# Side-chain replacements in a minibinder for a DUF306 protein

The target, a DUF306 domain-containing protein from Flavobacteriales: MKKLITLWLCIACISVWGQSDESDQLDYGFNGIWNSGNVSLDSLHTCLEVKNGTLASFKMILMLNNGAKVLQFNEAGKCFSDKALEALKTCSEGTQVMFSEVMQVQDNGGRSKVKGKSYIVVQ

The starting binder, 90 residues long: QAEFSVKDLRIIVDFAEEMIEEADESDIEELQVVLKMVERALNAVEANAEEIESSPSISKSEKAAFKRLYRQLKRARRELKRLIREKKKQ

A model of the two together, with the target as the first chain:
């Protein structure tokens, strides 16, 4: 009898532990698109969208001329510099826009890397 | 007139390798976007191969770097295709 009660309490603990929420990880979006894939730049946002944390910095990579030319922008915070926005405004359909070295601010004041993303400009 | 450079190619290779390392957290569509990037870079190298080999302004070490990065891109293409195929089985 007492061993069954102890097992029941262990099962309840496992159930509570399995309730981790989605707000634990930083995520970001580009021009309203949260998943890698196609993006339209018709109404260009001046910053990345961010939830569940704070971006410290990111690198944007533009692959132009079917891969014959690459531009690289190292940005502070979550917002694009004027040079990066100027480059984005001139992107043609098919340009690939990539985000790498995306760094979040940790609670201890340090930084940690967030997964990169890649987009293709459409329209 | 190719503006293609070792620096540009290294940036692309580095990004492809980062995305391959993170592939467990990526879906098929994301990996297909990366694969397209790699294929475009390979096409750009191939389209400029004669100019790269014949250019007097490109050093012997830079030409070797282009060849090394081209091989890395071919490996990245192969690995991305494998990863996409594996995810389609799930």
């Amino acid at each position: 009898m007492k061993k069954l009660i102890t097992l029941w309490l262990c099962i309840a603990c496992i159930s509570v532990w399995g309730q981790s929420d989605e707000s634990d990880q930083l995520d970001y979006g580009f021009n309203g698109i949260w998943n890698s894939g196609n993006v339209s730049l018709d109404s260009l946002h001046t910053c990345l969208e961010v939830k569940n944390g704070t971006l410290a910095s990111f690198k944007m990579i533009l692959m132009l001329n079917n891969g014959a030319k690459v531009l690289q922008f190292n940005e502070a915070g979550k917002c694009f510099s004027d040079k990066a926005l100027e480059a984005l405004k001139t992107c043609s359909e098919g340009t690939q826009v990539m985000f790498s070295e995306v760094m979040q601010v940790q609670d201890n004041g340090g930084r940690s890397k967030v997964k990169g993303k890649s987009y293709i400009v459409v329209q | 007139q190719a503006e293609f450079s070792v620096k540009d190619l290294r940036i692309i290779v580095d990004f492809a390798e980062e995305m391959i390392e993170e592939a467990d957290e990526s879906d098929i569509e994301e990996l297909q976007v990366v694969l397209k990037m790699v294929e475009r870079a390979l096409n750009a190298v191939e389209a400029n191969a004669e100019e790269i080999e014949s250019s007097p302004s490109i050093s012997k070490s830079e030409k070797a770097a282009f060849k090394r990065l081209y091989r890395q891109l071919k490996r990245a293409r192969r690995e991305l295709k494998r990863l996409i195929r594996e995810k389609k089985k799930q």

The site consists of target strands carrying I61, M63, V70, Q96, M98, S100, K113, S118 and I120, bordered by loops that include N66 and K115. The binder meets it with two helices and its N-terminal loop. Every structure and effect on binding described here is computed, not measured. Each variant is made from, and compared with, the incumbent, the best design so far.

## 1. D8→Y/E30→V/R40→Y

Binder D8, in helix 1, hydrogen-bonds to the backbone of target V70. In helix 2, E30 engages target S36 and K115, and R40 bonds to G94 and Q96. What happens when all three become uncharged?

The result is a large predicted loss. The pose shifts, both tyrosines reach target G67, and V30 only grazes S36 and S118. Removing several polar anchors together probably lets the binder slide.

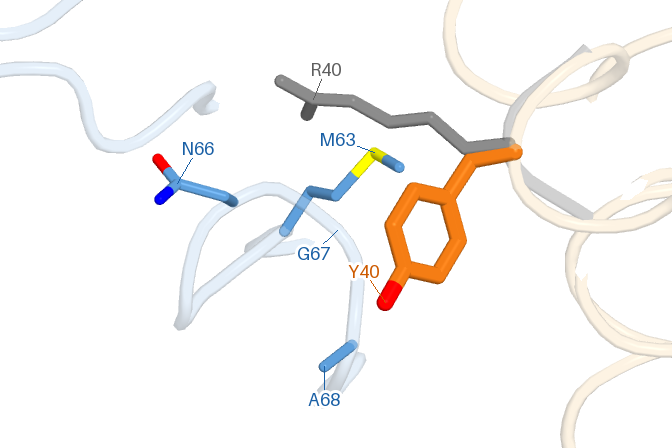
R40→Y near target M63, N66, G67 and A68, with the old binder laid onto the new pose (old side chain gray, new orange, target blue). Dashes in these pictures mark polar contacts in a single prediction; the text counts only contacts that most of the models share.

## 2. F15→L

Binder F15, midway along helix 1, lies against target I61, M98, S100 and S118. Can leucine stand in?

The variant ranks worse. L15 keeps I61 and M98 but loses both serines, suggesting that it covers the strands less well than a broad ring.

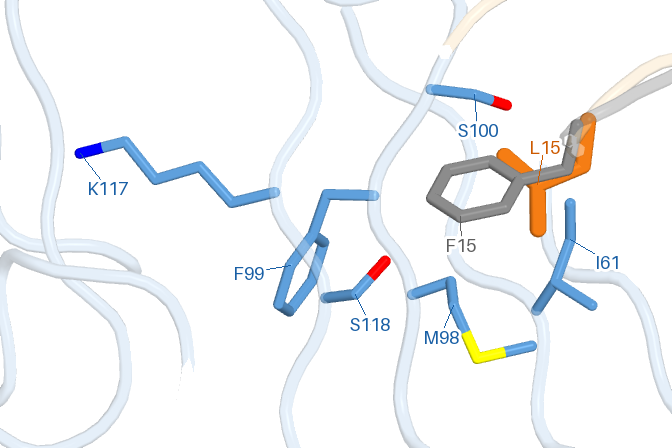
F15→L beside target I61, M98, S100 and S118.

## 3. K7→L/D8→E/F15→H

In helix 1, K7 brushes target Q72, D8 bonds to V70, and F15 covers I61, M98 and the two serines. How does this combination fare?

It brings a predicted loss. L7 makes no lasting contact, and E8 preserves the bond. H15 retains I61 and M98 and hydrogen-bonds to target S118. A smaller, polar ring may suit this greasy patch poorly, though its effect is not isolated.

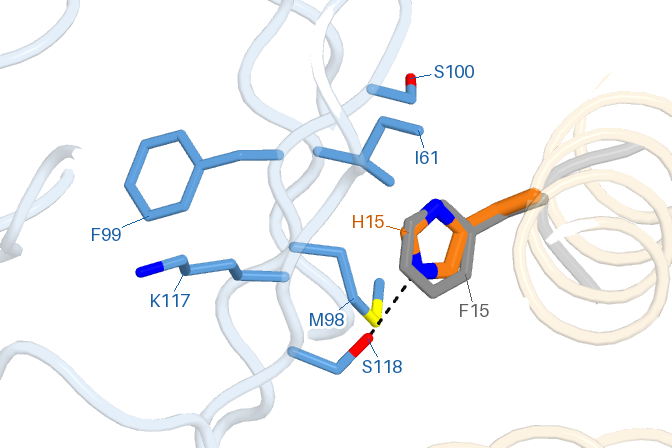
F15→H beside target I61, M98, S100 and S118.

## 4. V33→L

Binder V33, in helix 2, touches target S118 and I120, and its backbone bonds to Q96. What does an extra carbon do?

It gives a predicted gain, and the variant becomes the incumbent. L33 keeps those contacts and adds target G37, while binder R40 gains M63 and N66 and D8 loses its bond to V70. Leucine probably fills the space better, and it generally favors helices more than valine does.

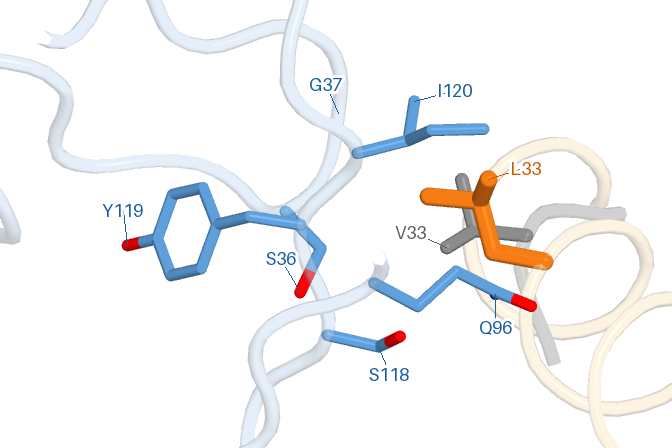
V33→L among target G37, Q96, S118 and I120.

## 5. E22→Q/E25→Q/S26→W

Binder E22 and E25 end helix 1 against target K115, which loop residue S26 skims. E22 also forms a salt bridge with K113 and bonds to the G116 backbone. Does this edge favor neutral amides and a large ring?

This variant ranks worse. W26 spreads over target K115, G116 and K117, but the salt bridge goes and binder E18 sits close to the like-charged target E101. Lost charge pairing or tryptophan's bulk could be responsible.

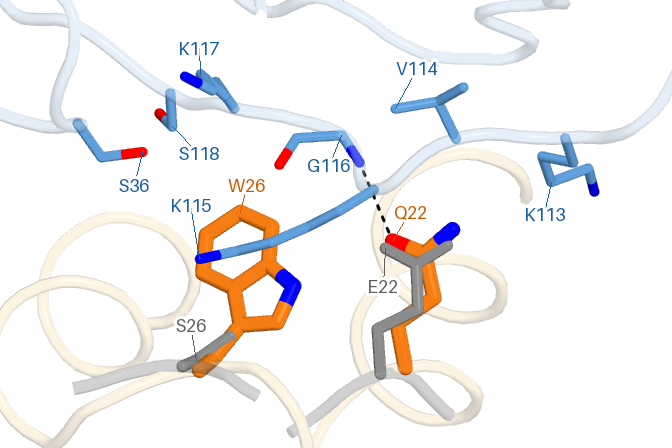
E22→Q and S26→W near target K113, K115, G116 and K117.

## 6. K7→Q/D8→R/A44→G

Binder K7 lightly touches target Q72, D8 rests on V70, and A44, in helix 2, grazes G67 and A68. How much do these replacements matter?

They produce a large predicted loss. R8 bonds to the V70 backbone, Q7 and G44 make no stable contact, and binder I12 loses target M63. Those changes hardly explain the size. Glycine may weaken helix 2, or arginine may be unwelcome near target K69.

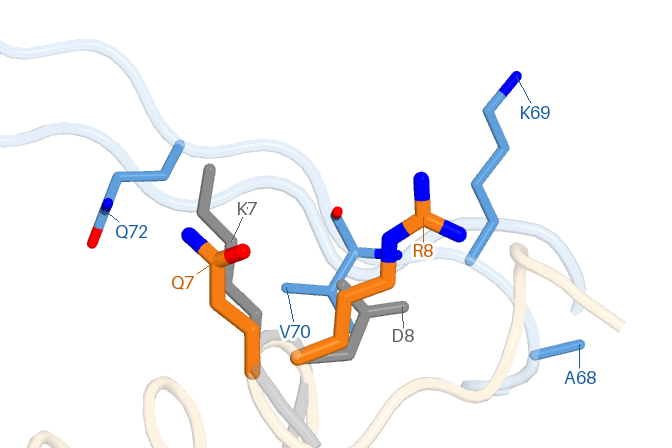
D8→R and K7→Q near target K69, V70 and Q72.

## 7. A2→I/E3→M/E18→Q

In the opening loop, A2 has no regular partner and E3 brushes target A68. In helix 1, E18 contacts S100, bonds to the E101 backbone and pairs with K113. Are the charges needed?

The ranking is essentially unchanged, so the incumbent stays. I2 and M3 add nothing, Q18 makes only glancing contacts, and binder E22 also loses its bridge to target K113. Such bridges may be worth little when exposed to water.

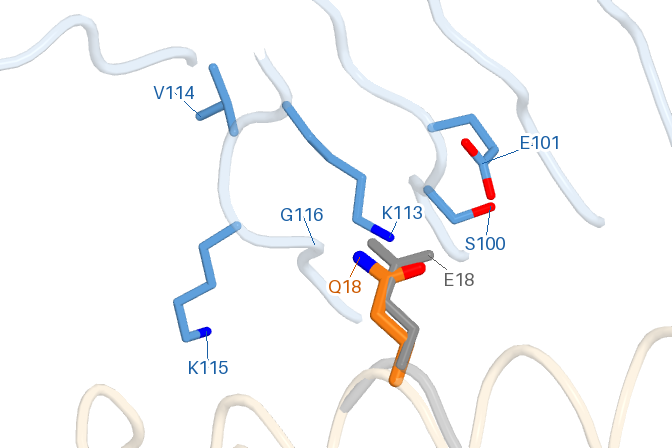
E18→Q near target S100, E101 and K113.

## 8. D8→G/E22→Q/M37→A

Binder D8 rests on target V70, and E22 engages K113, K115 and G116. M37, in helix 2, lies against M63 and M98, with a backbone bond to Q96. What follows from trimming two side chains and neutralizing the third?

The variant ranks better and is the new incumbent. G8 and A37 touch the target only lightly, while Q22 keeps K115 and G116. Binder F4 gains a backbone-to-backbone bond with target A68, and L33 trades G37 for S36. Smaller residues may let the binder settle differently, but no single replacement can take the credit.

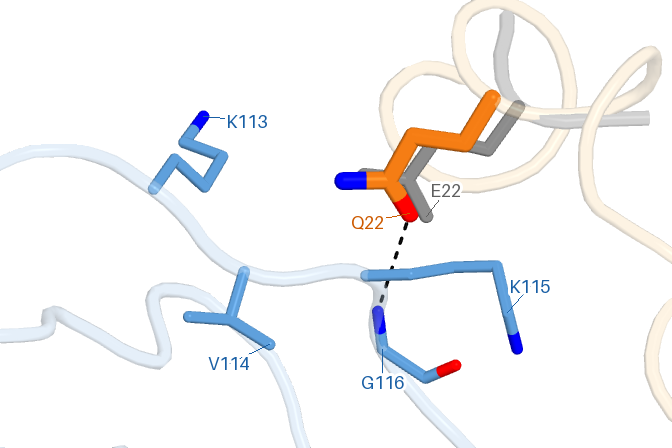
E22→Q near target K113, K115 and G116.

## 9. Q32→E

Binder Q32, in helix 2, has no consistent contact with the target. Does a negative charge here count?

There is no appreciable predicted change. E32 also stays clear of the target, which likely explains why.

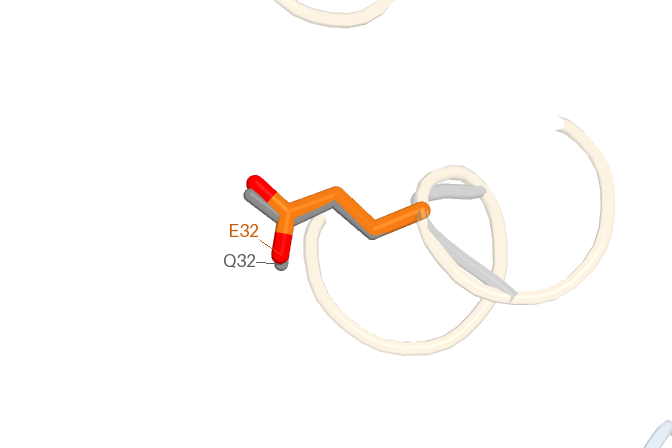
Q32→E, with no target residue close enough to draw.

## 10. F4→L/D24→P/A41→T

Binder F4 bonds through its backbone to target A68, D24 in helix 1 has no partner, and A41 in helix 2 grazes M63. What is the effect of replacing all three?

The variant ranks level with the incumbent. L4 keeps the bond, which needs no particular side chain, and leans on A68. P24 stays off the target, and T41 only skims M63 and G67.

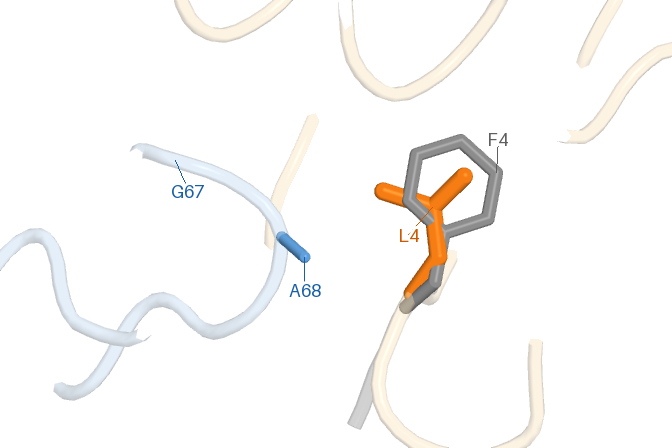
F4→L beside target G67 and A68.

## 11. E18→Q/M19→K/E25→L

Along helix 1, E18 pairs with target K113, M19 covers G116, and E25 rests on K115. How does a more positive helix fare?

The predicted loss is large, and no reliable pose emerges from which to read contacts. E18→Q was tolerated in variant 7. Here, losing two acids while adding a lysine may repel the target's lysine-rich stretch.

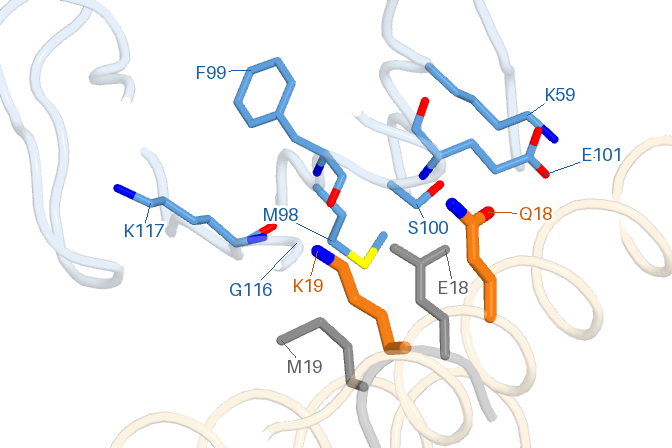
E18→Q and M19→K laid onto the incumbent's pose, near target S100, E101, G116 and K117.

## 12. I11→Y/Q22→L/E25→M

Binder I11, in helix 1, contacts target I61, V70 and Q72. Q22 and E25 lie against K115, and Q22 bonds to G116. Does more hydrophobic surface pay?

The predictions show neither gain nor loss. Y11 keeps the same partners, and L22 and M25 still touch K115, though the G116 bond goes. Binder F15 trades target I61 and S100 for K117 and S118, so the packing seems rearranged rather than improved.

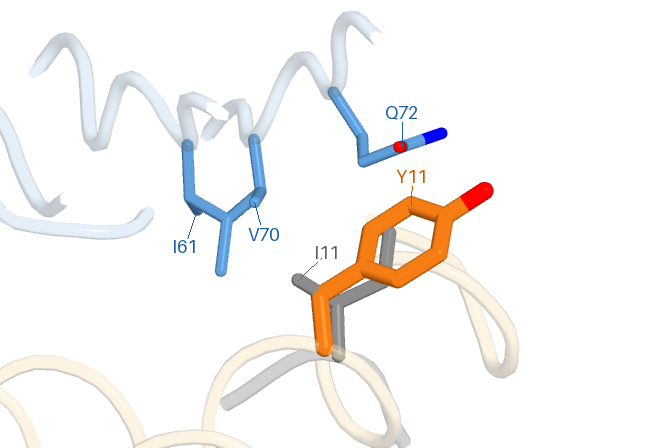
I11→Y beside target I61, V70 and Q72.

## 13. E18→Q/S26→R/R40→T

Binder E18 pairs with target K113, S26 skims K115, and R40 touches N66 and bonds to the G94 backbone. What if the arginine moves to position 26?

The variant ranks far worse. Q18 makes only faint contacts, R26 meets target K115 and bonds to G116, and T40 touches M63 and N66 but loses G94. Positive charge near the lysines and shorter reach at position 40 are both plausible causes.

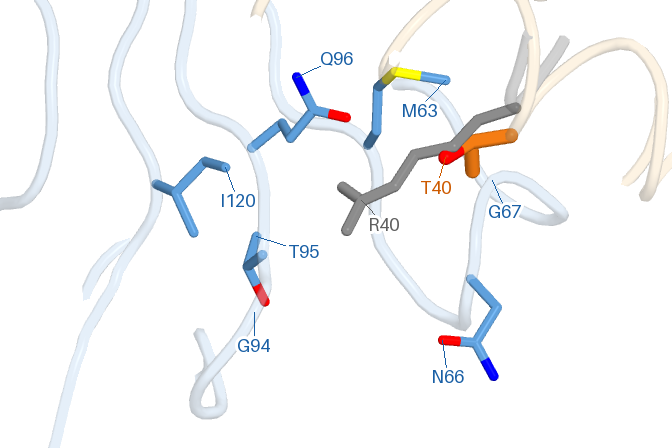
R40→T near target M63, N66, G94 and Q96.

## 14. E3→V/E18→Y/A37→S

Binder E3 now bonds to target N65 and touches K69. E18 engages S100, E101 and K113, and A37 grazes M63, Q96 and M98. How do valine, tyrosine and serine compare?

The ranking holds steady. V3 loses the N65 bond, and the S37 backbone bonds to target Q96. Y18 lies across S100, E101, K113 and G116 and bonds to the V102 and V114 backbones, perhaps just offsetting the lost interactions.

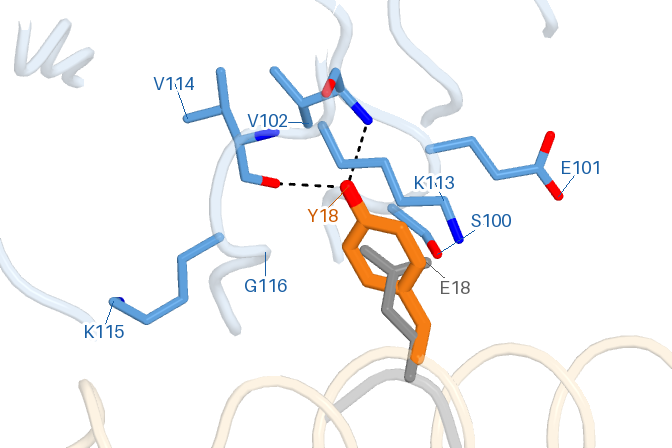
Position 18 with E18→Y, among target S100, E101, V102, K113, V114 and G116.

## 15. K7→E

Binder K7 sits at the rim, just reaching target Q72. What does reversing its charge do?

It makes no notable predicted difference. E7 brushes the same neutral residue, probably too lightly for charge to matter.

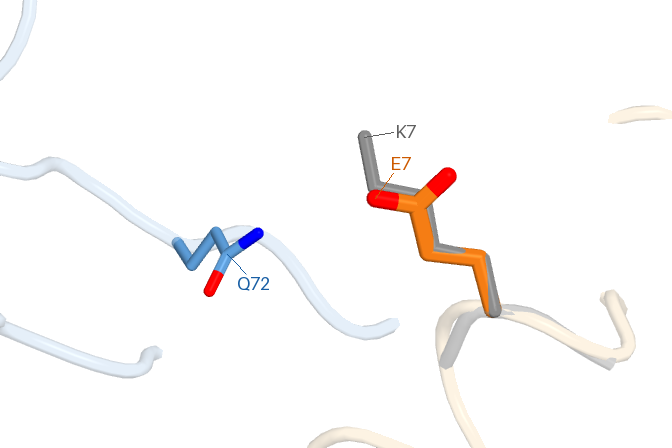
K7→E beside target Q72.

## 16. F15→Q/M19→A/A41→Y

Binder F15 covers target I61, M98 and S100, M19 covers G116, and A41 grazes M63. Can bulk move from helix 1 to helix 2?

The outcome is a predicted loss. Q15 keeps I61 and M98 and bonds to S100, A19 loses contact, and Y41 reaches V70. The binder's F4 bond to A68 and E30 bridge to K115 disappear. Losing phenylalanine probably contributes, in keeping with variants 2 and 3.

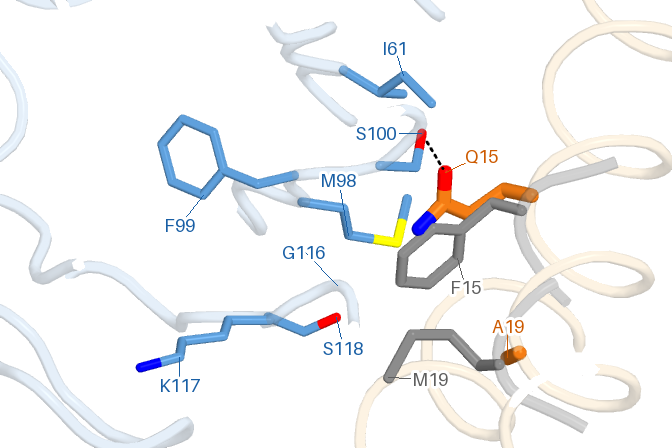
F15→Q and M19→A near target I61, M98, S100 and G116.

## 17. R40→M

Binder R40 touches target N66 and bonds to the G94 backbone. Can an uncharged chain of similar reach serve?

The variant ranks on a par with the incumbent. M40 gives up the bond but rests against target N66, G67 and Q96. Long-chain packing apparently serves as well as arginine's charge and hydrogen bond.

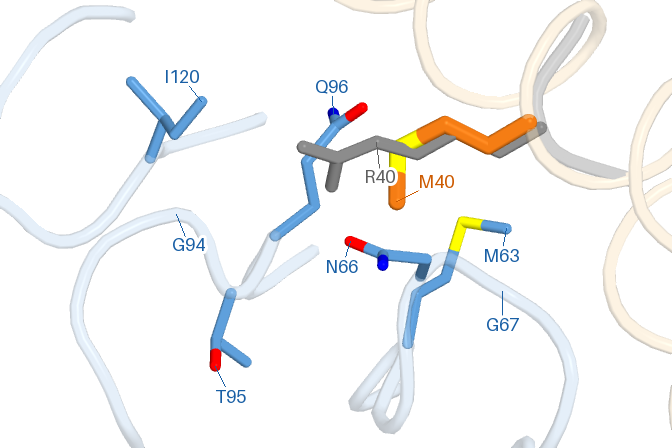
R40→M near target N66, G67, G94 and Q96.

## 18. I12→W

Binder I12, in helix 1, sits against target M63 and V70. How does a much larger hydrophobic residue fare?

It ranks worse, even though W12 keeps both partners and adds target I61 and M98. The contacts do not explain the loss, but the ring may crowd an already filled space.

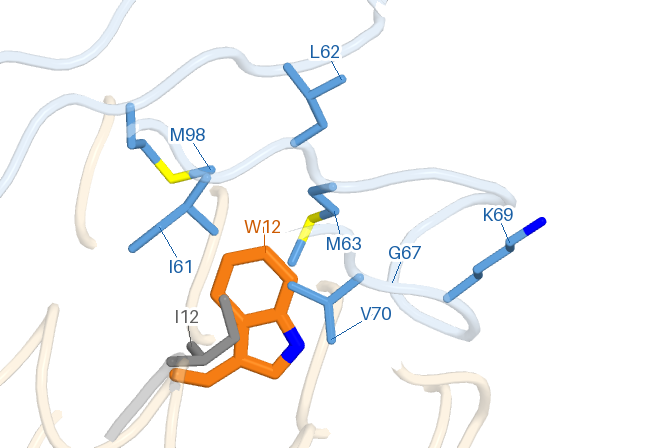
I12→W among target I61, M63, V70 and M98.

## What the predictions favor

The best design is variant 8, which carries D8→G/E22→Q/V33→L/M37→A. It ranks far better than the start and has a confidently modelled interface.

Its sequence: QAEFSVKGLRIIVDFAEEMIEQADESDIEELQLVLKAVERALNAVEANAEEIESSPSISKSEKAAFKRLYRQLKRARRELKRLIREKKKQ

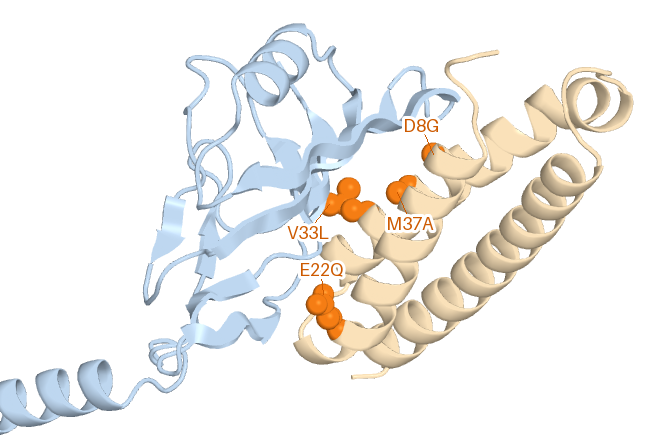
The final complex, with the target pale blue, the binder pale orange and side chains that differ from the start as orange spheres.

The predictions favor a snug hydrophobic center, with binder I12 against target M63 and V70, F15 over I61 and M98, and L33 against S118 and I120. These positions have the clearest evidence, because each was changed alone. Binder position 11 accommodates isoleucine or tyrosine, and position 40 takes a long chain, either arginine or methionine. Small residues at 8 and 37 belong to the best design, although their separate effects are unknown.

At the rim, binder positions 7 and 32 tolerate a change of charge, and 18 and 22 can do without salt bridges. M19 and E30 are worth keeping provisionally, since they were replaced only in combinations that ranked worse.

The predictions argue against tryptophan at binder position 12, against smaller or polar residues at 15 and, less certainly, against added positive charge facing target K113 to K117.